The target is a DNA-binding transcriptional regulator of the MarR family, from Actinomycetes. Its binding site spans several helices and two loops, where small and nonpolar side chains lie among positively charged arginines.

Target sequence: MADAARLGELLMAASRLFSQRGTAAFGEHGLSPARVRLLTTVGSAPRLKMAEAASAMGVTARAVTPLVDALESEGLLTRHPDPADRRATRLDLTPAGTEALVTIEQLQSSVSAQIFSTLSTSEQAELERLLAKFVSSKA

The starting design is a helical minibinder of 79 residues: MSKKEELRKKIKEVEKKIEKLNAKQEKKFYGEEEKAFDKAKPESYKKLAKKEGDVLVDYEEEAGKLYFELAALEKELNS

Predicted complex (target, then binder):
Amino acid sequence: MADAARLGELLMAASRLFSQRGTAAFGEHGLSPARVRLLTTVGSAPRLKMAEAASAMGVTARAVTPLVDALESEGLLTRHPDPADRRATRLDLTPAGTEALVTIEQLQSSVSAQIFSTLSTSEQAELERLLAKFVSSKA
Amino acid sequence: MSKKEELRKKIKEVEKKIEKLNAKQEKKFYGEEEKAFDKAKPESYKKLAKKEGDVLVDYEEEAGKLYFELAALEKELNS
Repeated sequence: MADAARLGELLMAASRLFSQRGTAAFGEHGLSPARVRLLTTVGSAPRLKMAEAASAMGVTARAVTPLVDALESEGLLTRHPDPADRRATRLDLTPAGTEALVTIEQLQSSVSAQIFSTLSTSEQAELERLLAKFVSSKA
Repeated sequence: MSKKEELRKKIKEVEKKIEKLNAKQEKKFYGEEEKAFDKAKPESYKKLAKKEGDVLVDYEEEAGKLYFELAALEKELNS
């Protein structure tokens, strides 16, 4: 019988491998995983308040504000005052920010293909089936 | 020292910084999962989780900058 503790260790090691390879790929394009998550969050909820973005990312304002500054500086998102609440700032993607999300998806797909390249097609299908079974039952 | 030799030296320096940064972050994942929370105090658990989120963002930002610098140096070396 497979050792469940060993399986847990392997899943955590796999998570670190994806994180490190993804960080390298994003960095080559002037991005970071944190900036990617912010772009994705704003893209899925246009005109999101900055406080809501921080909450969605599980961080404080201290961590999210420099990310917004950097992405605005690079022309990927913009800040707007909330006309209904002058104390709130809302965020939107620019057209360049929307295009960056396409690039991000391509990078993530490439990283996954590289990591799984040591598995055959049938092994990848079996792994996907097993992981989906586990993830679905615990959602 | 030739221009290409200087670039290779800078590339090695950035690679070493990345290696140290990743080792520090990996030690944190292995060594800190066992930090005890007082389960009777949900506020302290939530506060620690947000602090760890902030730390992860800080690591990701630093790593991203180093990889961007590395890519720029490699592009210059091969130009």

All structures and binding outcomes here are computational estimates, and none has been measured.

The first mutant, Glu60Trp on the binder's second helix, ranks far lower than the starting design. Glu60 forms a salt bridge with target Arg37, accepts a hydrogen bond from the backbone of target Ala34, and rests against that residue and Pro33. Bulky, uncharged tryptophan can replace neither polar interaction, which probably explains why no reliable binding arrangement is predicted.

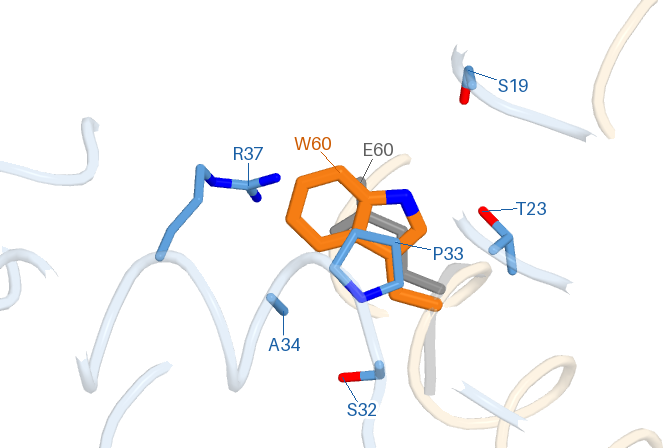
Glu60Trp is overlaid on the earlier pose, with the old side chain gray, the new one orange, and target residues including Ala34 and Arg37 blue. Here and below, any dashes link polar atoms that lie close in one sampled model; the text goes by what most predictions agree on, which may be fewer bonds.

Combining Tyr30Leu, Glu60Pro and Glu61Asp also ranks far lower, leaving the binder's placement uncertain. In the starting design, Tyr30 on the first helix hydrogen-bonds to target Arg16, while Glu61 pairs with target Arg35, hydrogen-bonds to Ser32 and touches Leu67. Leucine lacks a hydroxyl, proline disrupts helices and aspartate has a shorter reach, so any of the swaps could be responsible.

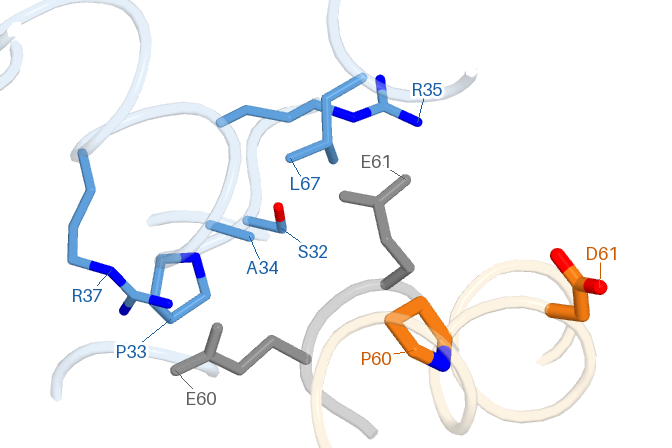
Glu60Pro and Glu61Asp are overlaid on the earlier pose near target Ser32, Arg35 and Arg37.

With Tyr30Trp, Gly53Leu and Glu61Lys, the design ranks far lower and has no dependable pose. Lysine puts a positive charge where target Arg35 had an acidic partner. Leucine may crowd target Gly58 and Val59, which the glycine only grazes, and tryptophan removes the tyrosine hydroxyl. These effects cannot be separated.

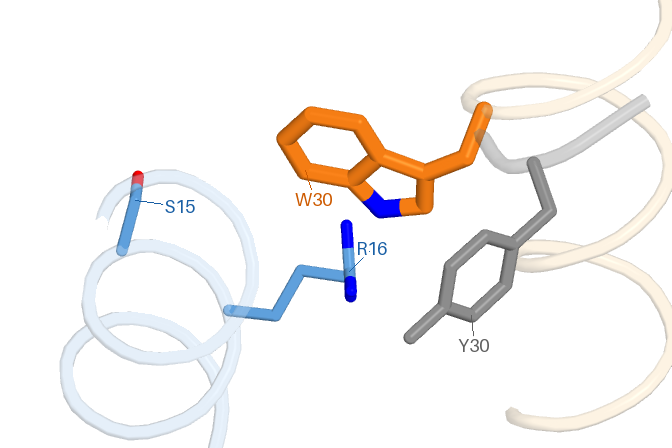
Tyr30Trp is overlaid on the earlier pose beside target Ser15 and Arg16.

Tyr30Phe alone ranks far lower. The ring stays and only the hydroxyl goes, yet the complex can no longer be placed with confidence. This suggests that the starting design depends on the hydrogen bond to target Arg16.

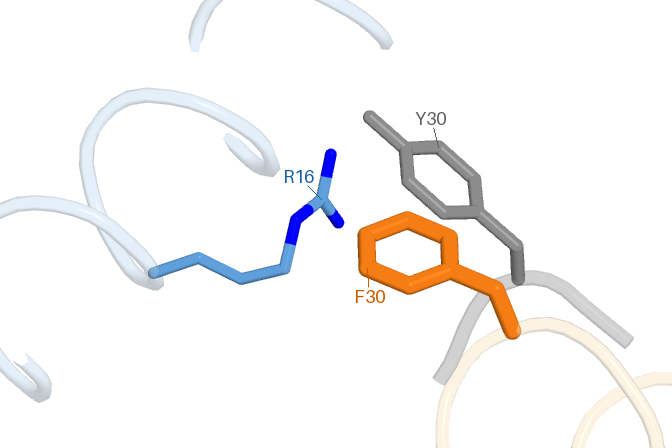
Tyr30Phe is overlaid on the earlier pose beside target Arg16.

Lys50Glu, on the second helix, ranks higher and becomes the working design. Lysine only brushes target Gly58 and Thr60, whereas glutamate settles against Val59 and Thr60 in that loop, although binder Glu60 loses its packing with target Ala34. Removing a positive charge may suit this arginine-rich site.

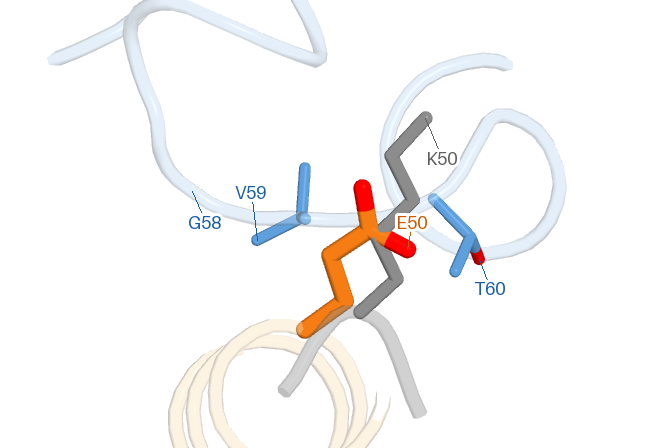
Lys50Glu is shown with target Gly58, Val59 and Thr60.

Adding Asn22Lys gives a mutant that ranks higher again, and the swap is kept. Both side chains lie against target Gln20 from the first helix, so local contacts explain little. The hydrogen bond from binder Tyr30 to target Arg16, which comes and goes between models, reappears and may contribute.

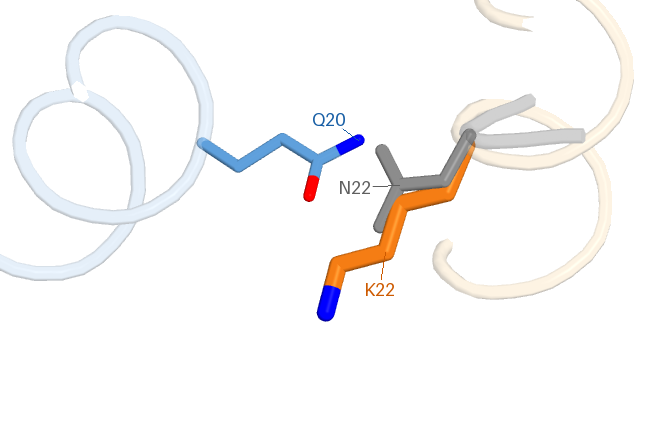
Asn22Lys is shown beside target Gln20.

Together, Lys22Asn, Glu52Gln and Glu60Leu rank far lower than the working design, with no convincing complex. The first swap undoes the previous gain, and the second alters a residue with no stable target contact. The likeliest cause is leucine at position 60, which cannot bond to target Ser19, Arg37 or the Ala34 backbone as glutamate does, though this mutant does not isolate it.

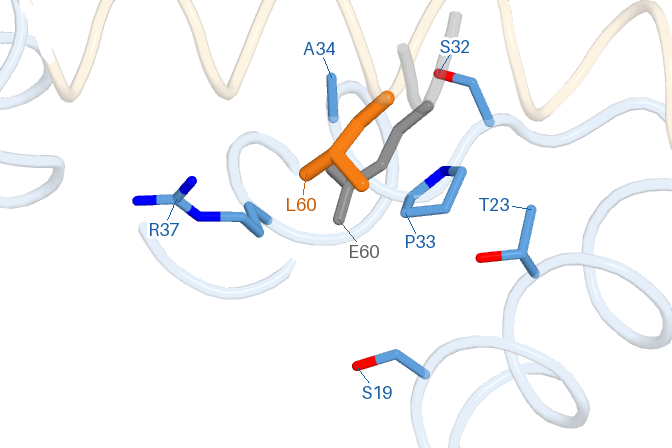
Glu60Leu is shown with target residues including Ser19, Ala34 and Arg37.

The mutant carrying Ala23Glu, Ala72Lys and Glu74Lys ranks higher, and all three swaps enter the working design. None of these positions holds a lasting target contact before or after. Elsewhere, binder Gln25 gains a hydrogen bond to target Ser19, and binder Leu56 comes to rest on target Arg16. The new charges may adjust the helices indirectly, but no single swap can be credited.

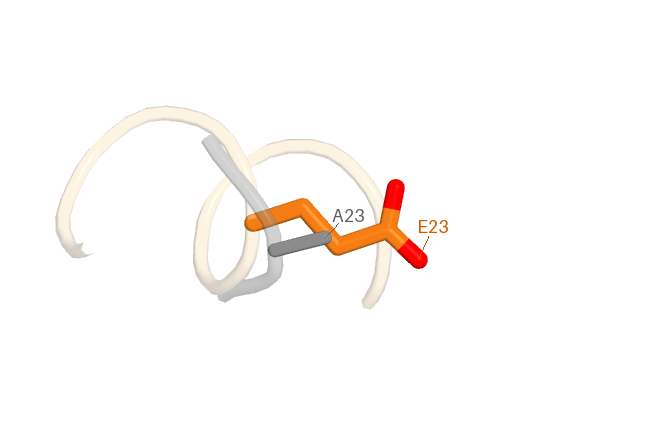
Ala23Glu is shown with no target residue close enough to draw.

Tyr45Lys ranks far lower. The tyrosine, on the second helix, has no consistent target contact, while the lysine skims target Gly27 and Gly30 in a different binding arrangement. Perhaps the aromatic ring supports the binder's own fold and thereby positions the interface.

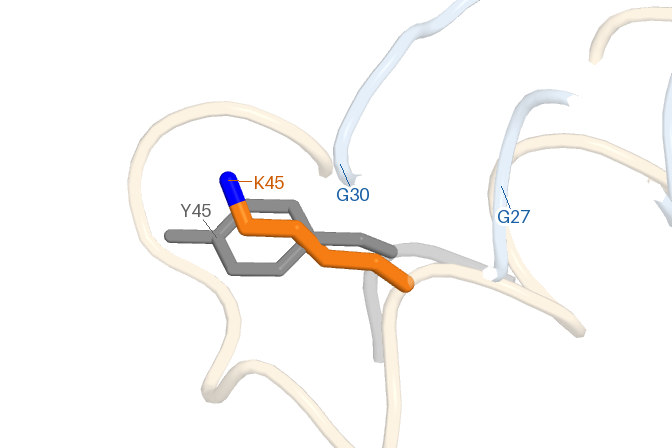
Tyr45Lys is shown near target Gly27 and Gly30, with the old binder overlaid on the new pose.

The single swap Glu60Ile ranks far lower and yields no trustworthy pose. Isoleucine might still cover target Pro33, but it offers nothing to the polar groups of target Ser19, Ala34 and Arg37. Taken with the tryptophan result, this suggests that nonpolar bulk cannot substitute for the carboxylate.

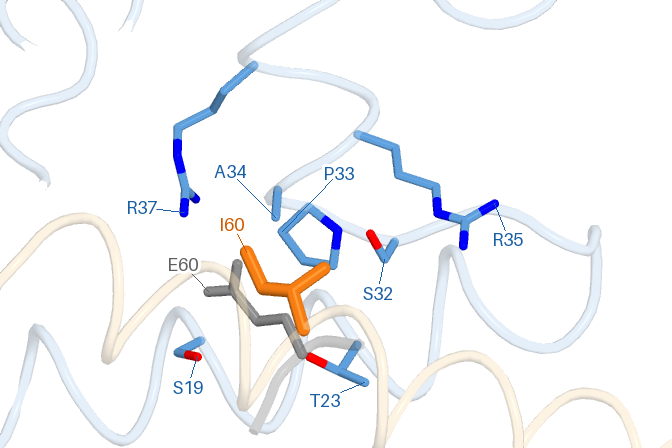
Glu60Ile is overlaid on the earlier pose near target Ser19, Pro33, Ala34 and Arg37.

With Asp54Phe, the design again ranks far lower, and its placement is unresolved. From the second helix, Asp54 hydrogen-bonds to both the backbone and side chain of target Thr60 and fits against Ala63. Phenylalanine can make neither bond and is probably too large for this spot.

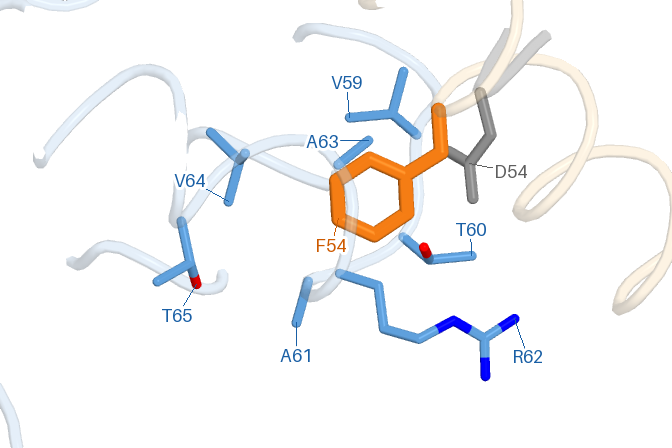
Asp54Phe is overlaid on the earlier pose beside target Val59 through Thr65.

A mutant combining Asp54Glu, Val57Gly and Lys65Ala ranks far lower, without a reliable binding mode. Glutamate keeps the charge but may overreach target Thr60. Glycine gives up valine's fit against target Ala34, Ala63 and Leu67, and tends to loosen helices. Any benefit from removing the lysine near target Arg35 appears to be outweighed.

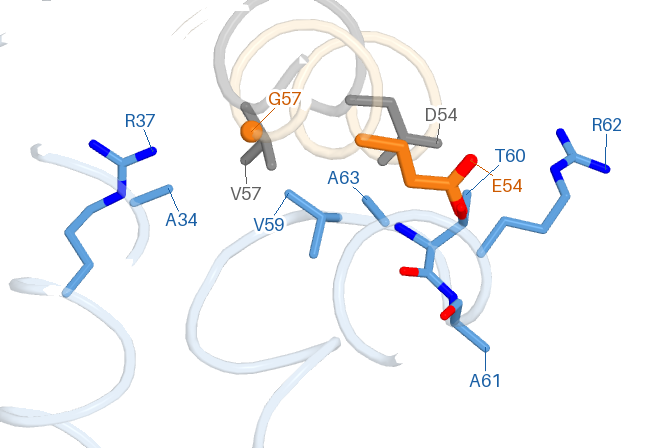
Val57Gly and Asp54Glu are overlaid on the earlier pose near target Ala34, Thr60 and Ala63.

Lys51Tyr ranks about the same as the working design and is not kept. Neither side chain engages the target steadily from this second-helix position. Binder Leu56 loses its packing against target Arg16 and Ser19, apparently at little cost.

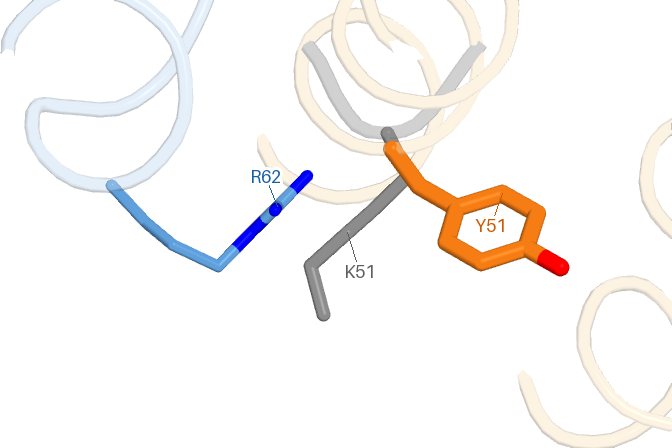
Lys51Tyr is shown with target Arg62.

Nearby, Ala49Phe leaves the ranking essentially unchanged, so alanine stays. Both residues merely graze target Gly58, suggesting that the ring finds room but no useful surface to cover.

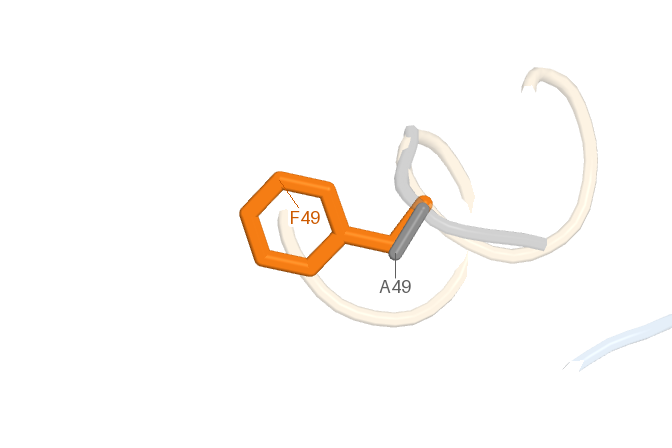
Ala49Phe is shown with no target residue close enough to draw.

Glu50Ile ranks about level with the working design and is set aside. Glutamate now rests on target Val59 alone, while isoleucine also reaches Thr60. Meanwhile, binder Gln25 and Leu56 lose their contacts with target Ser19. A negative charge at position 50 appears unnecessary.

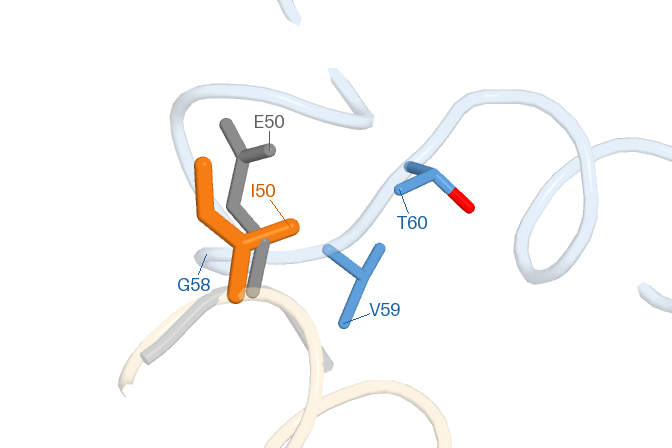
Glu50Ile is shown with target Gly58, Val59 and Thr60.

Glu50Leu likewise ranks about the same and is not adopted, although leucine extends the contact from target Val59 to Gly58 and Thr60. Since glutamate, isoleucine and leucine fare alike, the earlier gain may have come from removing lysine or from simply reaching Val59.

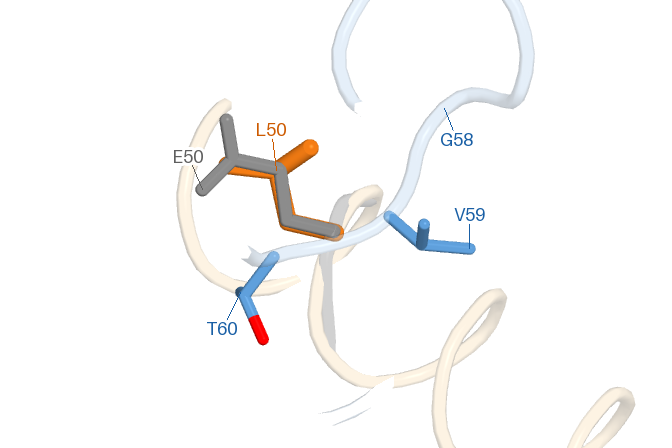
Glu50Leu is shown with target Gly58, Val59 and Thr60.

The ranking hardly moves with Lys22Asn, Glu52Leu and Leu56Met, and the working design stands. Asparagine makes lighter contact with target Gln20, and position 52 remains at the fringe of target Met12. Methionine lies against target Ser15 and Ser19, where leucine met Arg16 and Ser19. Binder Gln25 also loses its hydrogen bonds to target Ser19 and Gln20. Gains and losses may cancel, or each may be small.

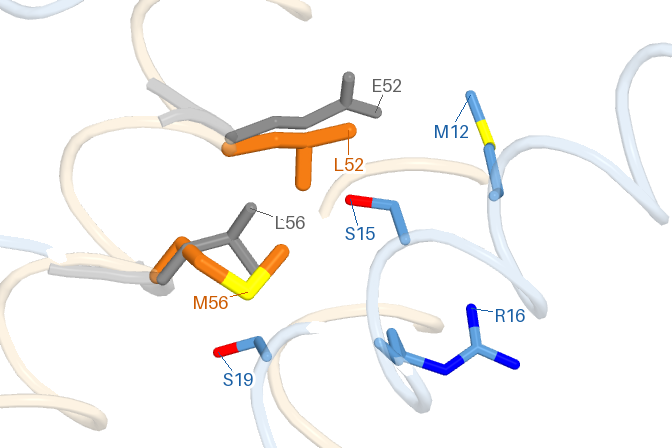
Leu56Met and Glu52Leu are shown with target Met12, Ser15, Arg16 and Ser19.

Lys65Gln ranks on a par with the working design and is not carried forward. On the second helix, lysine holds its positive charge near target Arg35, which neutral glutamine only just reaches. The apparent repulsion therefore seems to cost little.

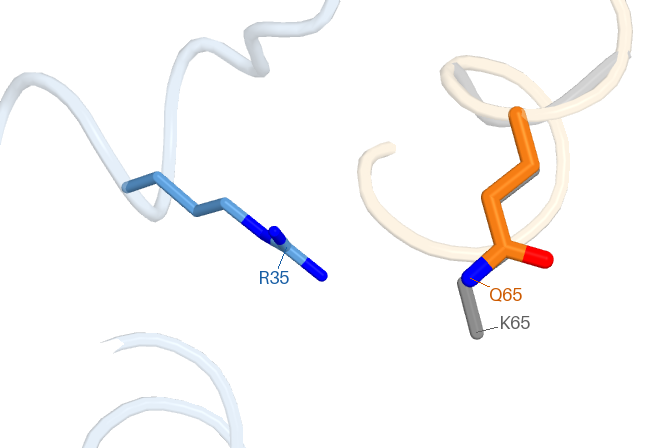
Lys65Gln is shown beside target Arg35.

Gly64Leu ranks far lower. Glycine lightly touches target Thr23, Gly27 and Leu31, whereas leucine keeps no stable contact and the binder shifts. Binder Gln25 loses its hydrogen bonds to target Ser19 and Gln20, and binder Phe29 leaves target Met12. Having no side chain here probably lets the helices approach closely.

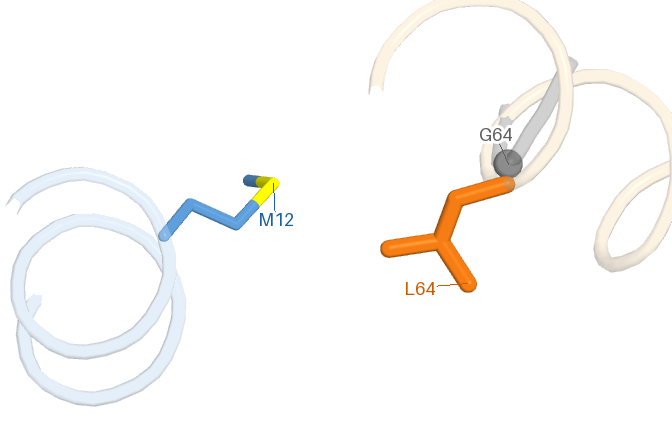
Gly64Leu is shown with target Met12, with the old binder overlaid on the new pose.

The best design overall carries Asn22Lys, Ala23Glu, Lys50Glu, Ala72Lys and Glu74Lys. It ranks far higher than the start, and its interface is predicted with confidence.

Final sequence: MSKKEELRKKIKEVEKKIEKLKEKQEKKFYGEEEKAFDKAKPESYKKLAEKEGDVLVDYEEEAGKLYFELAKLKKELNS

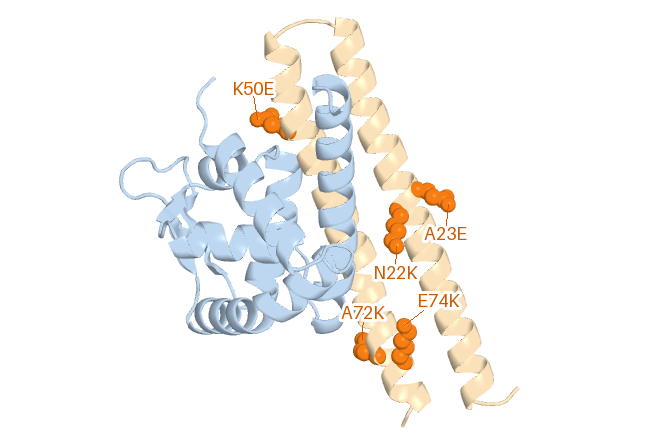
The whole final complex shows the target in pale blue and the binder in pale orange, with side chains that differ from the start as orange spheres.

Against this target, the predictions favor a second helix that presents acids to specific partners. Binder Glu60 meets target Ser19, Arg37 and the Ala34 backbone, and binder Asp54 holds target Thr60. Binder Glu61, paired with target Arg35, and Val57, on the target's nonpolar Ala34, Ala63 and Leu67, also look important, though they are changed only in combinations. The binder's aromatic Phe29, Tyr59, Tyr67 and Phe68 extend the modelled interface but are untested.

The predictions also favor keeping binder Gly64, Tyr45 and Tyr30, although the Tyr30 hydrogen bond is not a steady feature of the final model. Position 50 does about equally well with glutamate or a branched nonpolar residue, and added bulk at 49 or 51 brings no clear gain. The changes to avoid are nonpolar replacements for Asp54 or Glu60, a bulky side chain at 64, lysine at 45 or 50, and loss of the Tyr30 hydroxyl.